Changes to a nanobody against the TipAS antibiotic-recognition domain

The target was a TipAS antibiotic-recognition domain-containing protein from Actinomycetes.

Target sequence: MDVMLQGFNDAYEAEVVERWGRAAFEASNQWWHGKSVHQQLDWKSNAEALLTRWREIQEEGHEPDSVVAQEHAAVHLDWFAAIPGTPMHDGDEEKSAAMLLGAADQYESDPDFHLSFGGAAAARFAAAALRSHVQQH

Starting nanobody, numbered sequentially along the chain: QVQLVESGGGLVQPGGSLRLSCAASGFTISDNGMYWVRQAPGKGPEWLSHMTPGGGLTKYTDSVKGRFTISRDNAKNTLYLQMNSLKPDDTAVYYCVANSFDTGIERYWGQGTQVTVSS

Here is the predicted structure of the unmutated complex.
């Protein structure tokens, strides 16, 4: 399950700390709990729409390095950068590339992410597109 | 209610400089992904530069890298594009674009500002 899509709540503390460290969890958890319930629901809905758009692009037959796919990769990067505690938010280019590549690996290999994308094909497509995005920089 | 208003375009000679501004209202630019896009006559849009939320990462397409600089002033809620060493091929309408996540995934475009690079 993608804890970044769930907003770093208390139920995922151990997973977030293991993957991204205590400081990242504390920043994102504080940010998450600063939201109203409606804002939390909006964030989750936007995260679901982000993943659904990957499936639409994949089903439309676009290549991972196409303009359409790379525009959505930029949206996905912006989504991470909006979360305090991520290296994208902090402007660390090397750690940001590493985190994007790590996310791509998770999307490709984790069955919970395949379900979240609406299928393994969409998750693998998104992974390929995010890797391509990192390589172009 | 979201508005993006570009300004600072005009006629400039090759080798000259221009600074474009994009005044944003209805949202906070630092919370959103911001872009500069241009469209030359008879061509498709070209995505030139990207600044992520928080301003932590900036990216440029190869055709402008080293010549153009994206920046912002959070107090003025304004995005900038500094354009140096301008060439006739830079002639285009320049647009400011925002990605917003507040009420869904939305993309907003300004009306554009004309830049003409000619002798």
């Amino acid at each position: 399950m993608d804890v970044m899509l769930q907003g770093f709540n208390d139920a995922y503390e151990a997973e977030v700390v293991e993957r991204w460290g205590r400081a990242a969890f504390e920043a994102s958890n504080q940010w998450w709990h600063g939201k109203s319930v409606h804002q939390q629901l909006d964030w989750k809905s936007n995260a679901e729409a982000l993943l659904t758009r990957w499936r639409e692009i994949q089903e439309e037959g676009h290549e991972p390095d196409s303009v359409v796919a790379q525009e959505h990769a930029a949206v996905h990067l912006d989504w991470f950068a909006a979360i305090p505690g991520t290296p994208m938010h902090d402007g660390d280019e090397e750690k940001s590339a590493a985190m994007l590549l790590g996310a791509a690996d998770q999307y490709e290999s984790d069955p919970d992410f395949h379900l979240s994308f609406g299928g393994a094909a969409a998750a693998r497509f998104a992974a390929a597109a995010l890797r391509s995005h990192v390589q172009q920089h | 209610q979201v508005q993006l208003v570009e300004s600072g375009g005009g006629l400039v000679q090759p080798g000259g400089s221009l600074r474009l501004s994009c005044a944003a209202s209805g949202f906070t630019i630092s919370d959103n992904g911001m872009y500069w896009v241009r469209q030359a006559p008879g061509k498709g849009p070209e995505w030139l530069s990207h600044m992520t939320p928080g301003g932590g990462l900036t990216k440029y397409t190869d055709s402008v890298k080293g010549r153009f600089t994206i920046s912002r002033d959070n107090a003025k809620n304004t995005l900038y594009l500094q354009m140096n060493s301008l060439k006739p091929d830079d002639t285009a309408v320049y647009y400011c674009v925002a990605n917003s996540f507040d009420t869904g995934i939305e993309r907003y475009w300004g009306q554009g500002t004309q830049v003409t690079v000619s002798s």

All structures and effects on binding described here came from a prediction model, and none was measured in an experiment.

Trial 1 made the change Y35->N in the binder's CDR1, which was disfavored by the calculation. The tyrosine had rested against target A74 and hydrogen bonded to target D78, whereas the shorter asparagine held no stable contact. Binder W47 also lost its hydrogen bond and packing with target E71, and binder H50 came away from target A74, suggesting that the ring supported its neighbors. Y35 was kept.

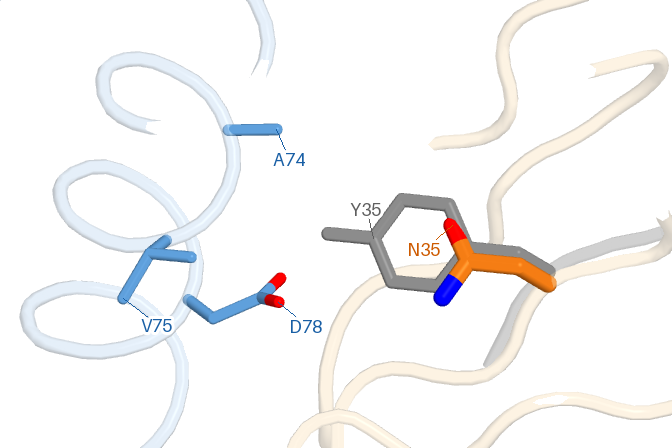
Y35->N beside target A74, V75 and D78, with the old side chain in gray, the new one in orange and target residues in blue. These views use one predicted model apiece and draw its polar contacts as dashes; only those that persist from model to model count as bonds in the text.

In trial 2, T103->R in CDR3 came out ahead in the prediction and was carried forward. Threonine and arginine both only grazed target N46, so the contacts did not explain the gain.

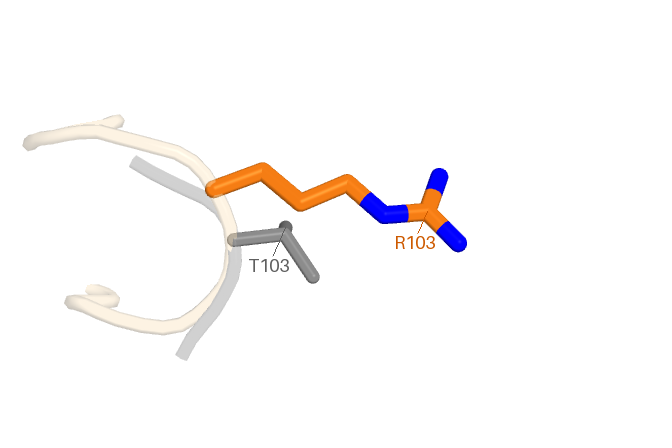
T103->R, with no target residue near enough to be drawn.

Trial 3 added E106->R in CDR3, and predicted affinity increased, making this the best design so far. Neither side chain had a lasting contact with the target. Nearby, binder N99 took over from binder I105 in touching target V75. Replacing a negative charge with a positive one may have suited a site rich in acidic residues, though no direct interaction showed this.

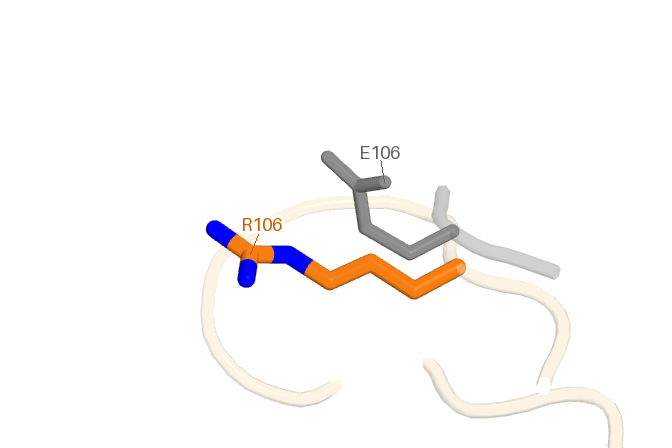
E106->R, with no target residue within drawing distance.

With G54->S in CDR2, the design in trial 4 was predicted to bind much more weakly. Glycine had only brushed target H89, while serine lay against it and hydrogen bonded to its backbone. Binder N99 lost its contact with target V75, but that hardly accounted for so large a drop. The loop may have needed a backbone shape that glycine adopts more easily than other residues. G54 stayed.

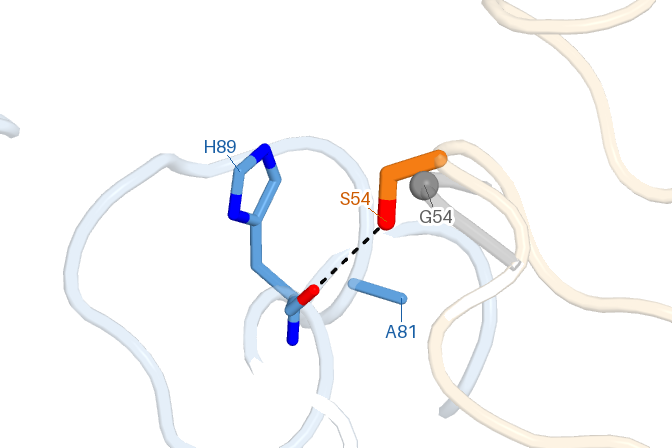
G54->S near target A81 and H89.

Trial 5 tested R107->Y in CDR3, and predicted affinity was about unchanged. A salt bridge to target E71 gave way to packing against target V75. Elsewhere, binder G55 gained a backbone hydrogen bond with target H89 and binder K59 settled against target H133, while binder L57 left target L77. The gains and losses may have balanced, and the change was not adopted.

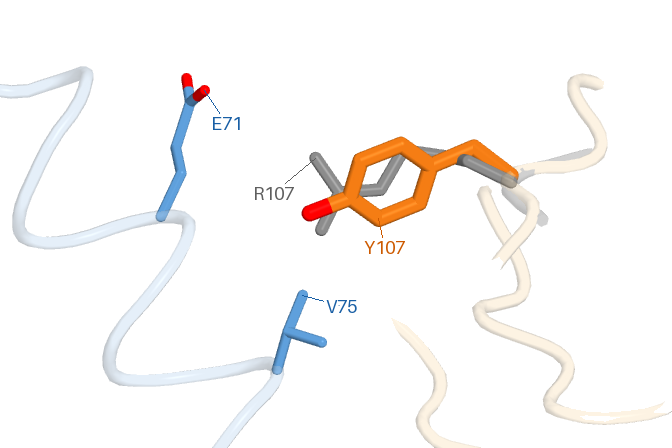
R107->Y with target E71 and V75.

Trial 6, Y35->G, came out far behind the best design so far in the prediction and was dropped. Removing the side chain erased its contacts with target A74 and D78. Binder W47 lost its hydrogen bond to target E71, though it now touched target H137, and binder P53 separated from target A81 and A82. As with asparagine, the losses spread beyond the changed position, probably because the missing ring left a gap in the interface.

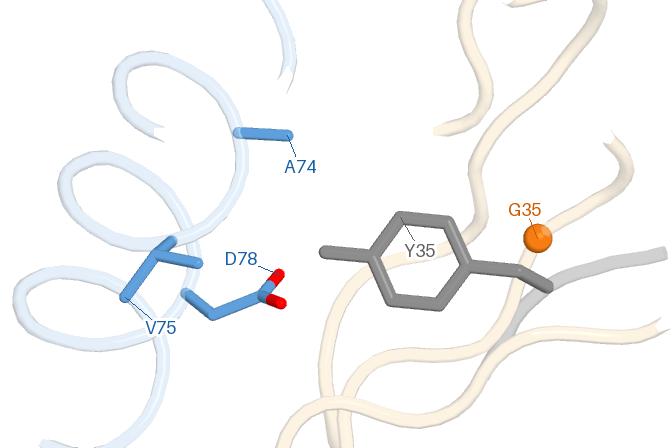
Y35->G opposite target A74, V75 and D78.

In trial 7, L57->Q in CDR2 decreased predicted affinity, so leucine remained. It had nestled among target L77, M88, G91 and E93. Glutamine gave up all of that for a hydrogen bond to target S96, apparently a poor exchange on a partly hydrophobic patch.

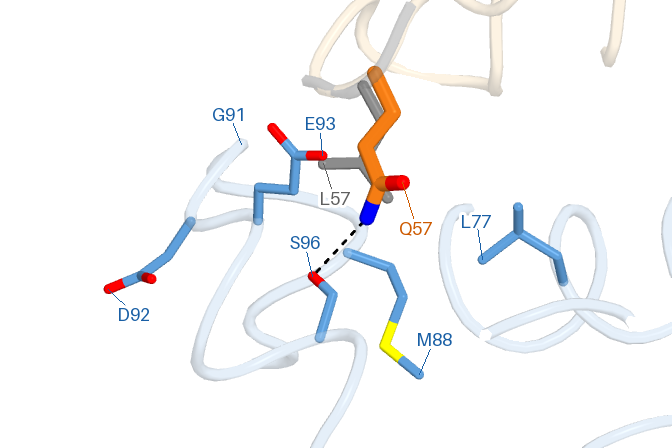
L57->Q among target L77, M88, G91, D92, E93 and S96.

Trial 8 introduced Y35->F, which the calculation placed about level with the best design so far. Phenylalanine stayed against target A74 but lacked the hydroxyl that had bonded to target D78. Binder G55 gained a backbone hydrogen bond with target H89, while binder P53, L57 and N99 lost touch with target A82, L77 and V75, respectively. Set beside the asparagine and glycine results, this suggested that the ring mattered more than the hydroxyl. Tyrosine was retained.

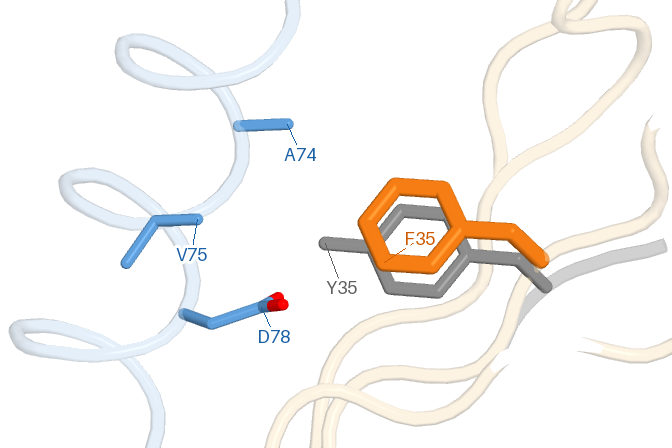
Y35->F next to target A74, V75 and D78.

F101->I in CDR3, tested in trial 9, was predicted to bind more weakly and was set aside. Phenylalanine had covered target V75, D78 and W79, and of these isoleucine reached only D78, although the backbone hydrogen bond to target N46 survived. Binder N99 also lost its hydrogen bond to target D78, and binder I105 moved off target N46. Hydrophobicity alone seemed insufficient here without the reach and flat face of the ring.

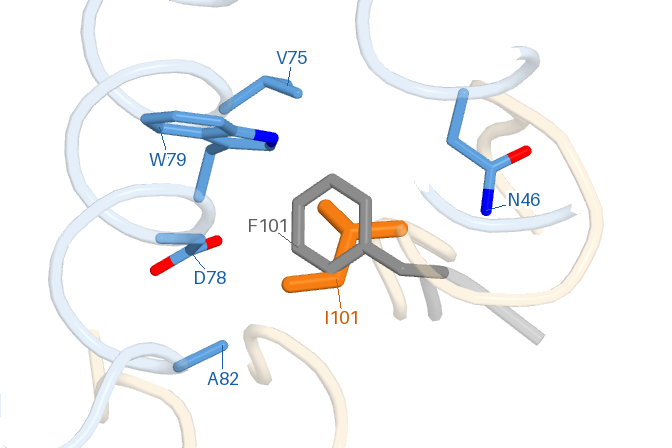
F101->I with target N46, V75, D78, W79 and A82.

Trial 10 made the change N99->L in CDR3, which was favored by the calculation and gave a new best design so far. Asparagine had touched target V75 and hydrogen bonded to target D78, and leucine packed against both. Binder F101 now reached target W43, binder K59 lay against target H133, and binder G55 bonded to the backbone of target H89. Binder T52, L57 and I105 lost contact with target A81, L77 and A49, respectively. Since binder Y35 and H50 still hydrogen bonded to target D78, a nonpolar fit at position 99 was plausibly worth more than another polar partner.

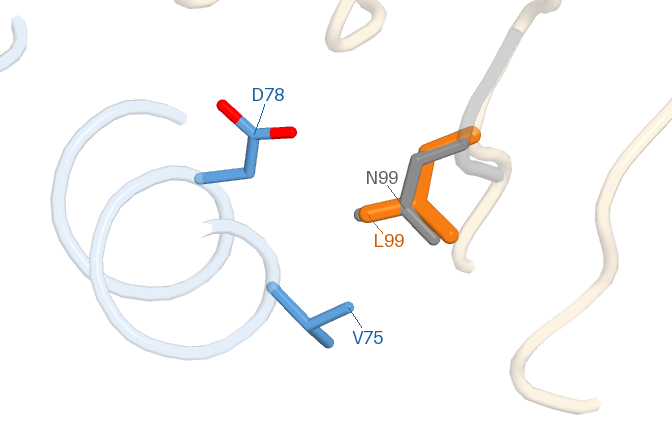
N99->L beside target V75 and D78.

In trial 11, R103->G made little difference to predicted affinity and was not kept. By then position 103 hydrogen bonded to target D42 through its backbone, which glycine did too, and binder I105 regained contact with target A49. The arginine side chain therefore appeared dispensable in this design, despite its earlier advantage over threonine.

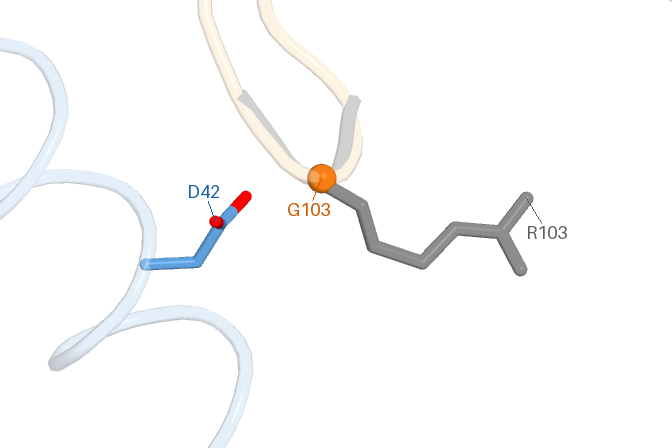
R103->G near target D42.

Trial 12, L57->H, came out behind in the prediction and was discarded. Leucine had contacted target M88, G91 and E93, of which histidine kept only E93. The backbone bond between binder G55 and target H89 disappeared, while binder T52 returned to target A81. Like glutamine, the more polar histidine seemed a poorer match than leucine for the surface around target M88.

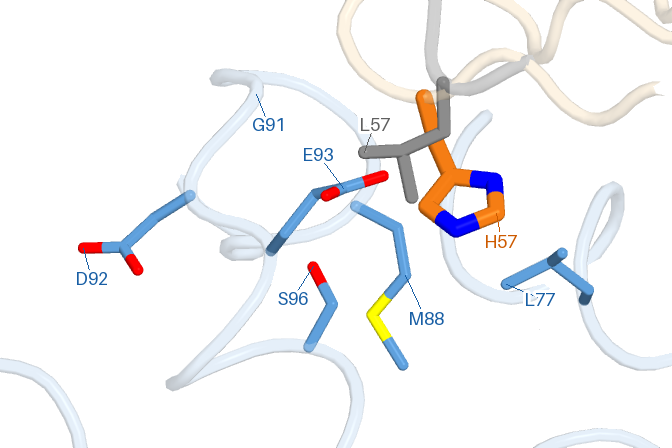
L57->H with target L77, M88, G91, D92, E93 and S96.

Trial 13 tried G33->N in CDR1, and predicted affinity decreased sharply. Glycine had made only glancing contact with target D78, whereas asparagine pressed against it and hydrogen bonded to its backbone. The nanobody shifted on the target: binder T52, P53 and G54 gained contacts with target H89, but binder Y35 left target A74 and binder W47 let go of target E71. The original arrangement probably had no room for the added side chain. Glycine was kept.

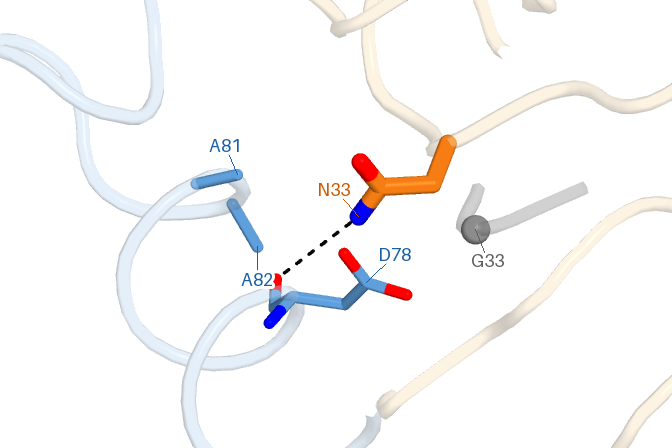
G33->N facing target D78, A81 and A82.

P53->A in CDR2, in trial 14, was neither favored nor disfavored by the calculation. Proline had sat against target D78, A81 and A82, while alanine only skimmed target A81, M88 and H89. The proline's packing thus seemed to contribute little, although with nothing gained it stayed in place.

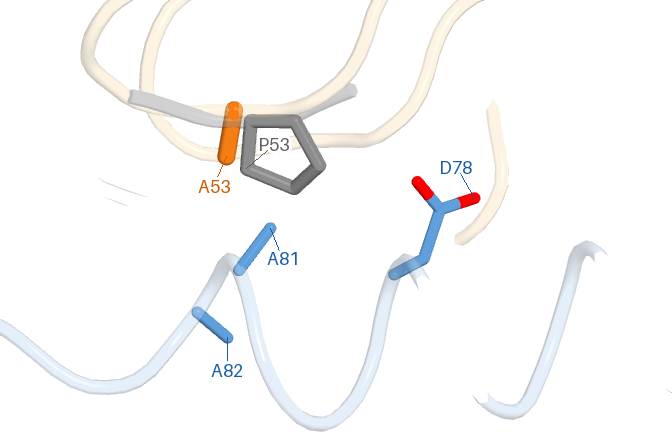
P53->A alongside target D78, A81 and A82.

Trial 15 reversed a charge with R103->D, and the design was predicted to bind about as tightly as the best design so far. The backbone hydrogen bond to target D42 persisted, even with two negative side chains now close together. Together with the glycine result, this argued against a need for positive charge at position 103. The change was not carried forward.

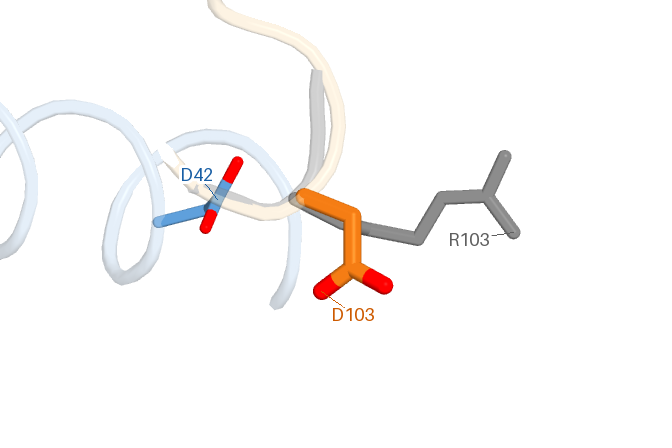
R103->D beside target D42.

In trial 16, L99->R was disfavored by the calculation, and leucine stayed. Arginine kept the contact with target V75 but lost the packing against target D78, and binder F101 no longer reached target W43. No salt bridge formed with the nearby acids, so the long, charged side chain may have been hard to accommodate where leucine had fitted.

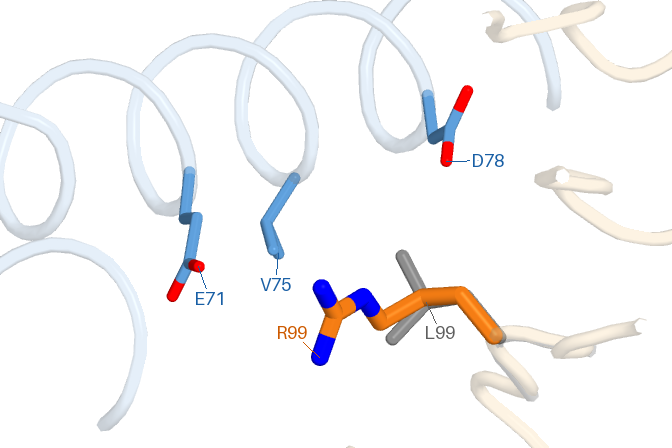
L99->R with target E71, V75 and D78.

The best design overall carried N99->L/T103->R/E106->R, all in CDR3. It was predicted to bind far more tightly than the starting nanobody, and its interface was modelled with confidence.

Final sequence: QVQLVESGGGLVQPGGSLRLSCAASGFTISDNGMYWVRQAPGKGPEWLSHMTPGGGLTKYTDSVKGRFTISRDNAKNTLYLQMNSLKPDDTAVYYCVALSFDRGIRRYWGQGTQVTVSS

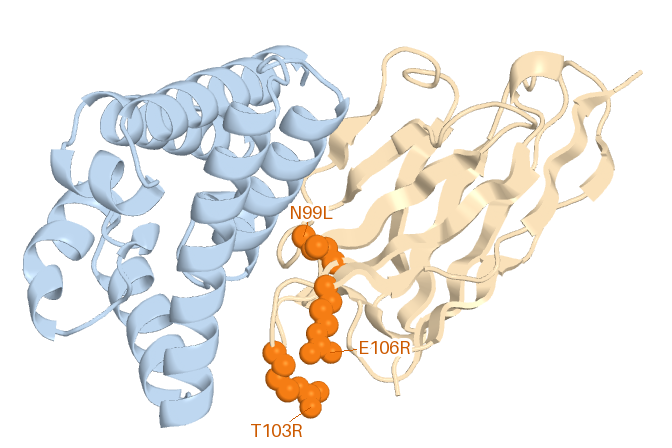
The whole final complex, with the target in pale blue, the binder in pale orange and the side chains of N99->L/T103->R/E106->R as orange spheres.

Taken together, the predictions favored a binder that covered the target helix running through E71, A74, V75, D78 and W79. That meant an aromatic ring at binder position 35, either tyrosine or phenylalanine, along with phenylalanine rather than isoleucine at 101 and leucine rather than asparagine or arginine at 99. Binder W47 and H50 supplied hydrogen bonds to target E71 and D78, respectively, but were never varied. Beside this core, the calculation preferred leucine at binder position 57, against target M88, G91 and E93. It also preferred arginine to glutamate at 106, possibly because the site is acidic.

There was more freedom at binder positions 53 and 107, and at 103, where arginine was favored over threonine but could later give way to glycine or aspartate. The changes to avoid, as judged by the predictions, were removing the rings at 35 or 101, putting polar residues at 57 or arginine at 99, and adding side chains to the glycines at 33 and 54. New hydrogen bonds at 33, 54 and 57 all came with weaker predicted binding, so close packing and room for the binder's loops appeared to matter more to this target than extra polar contacts.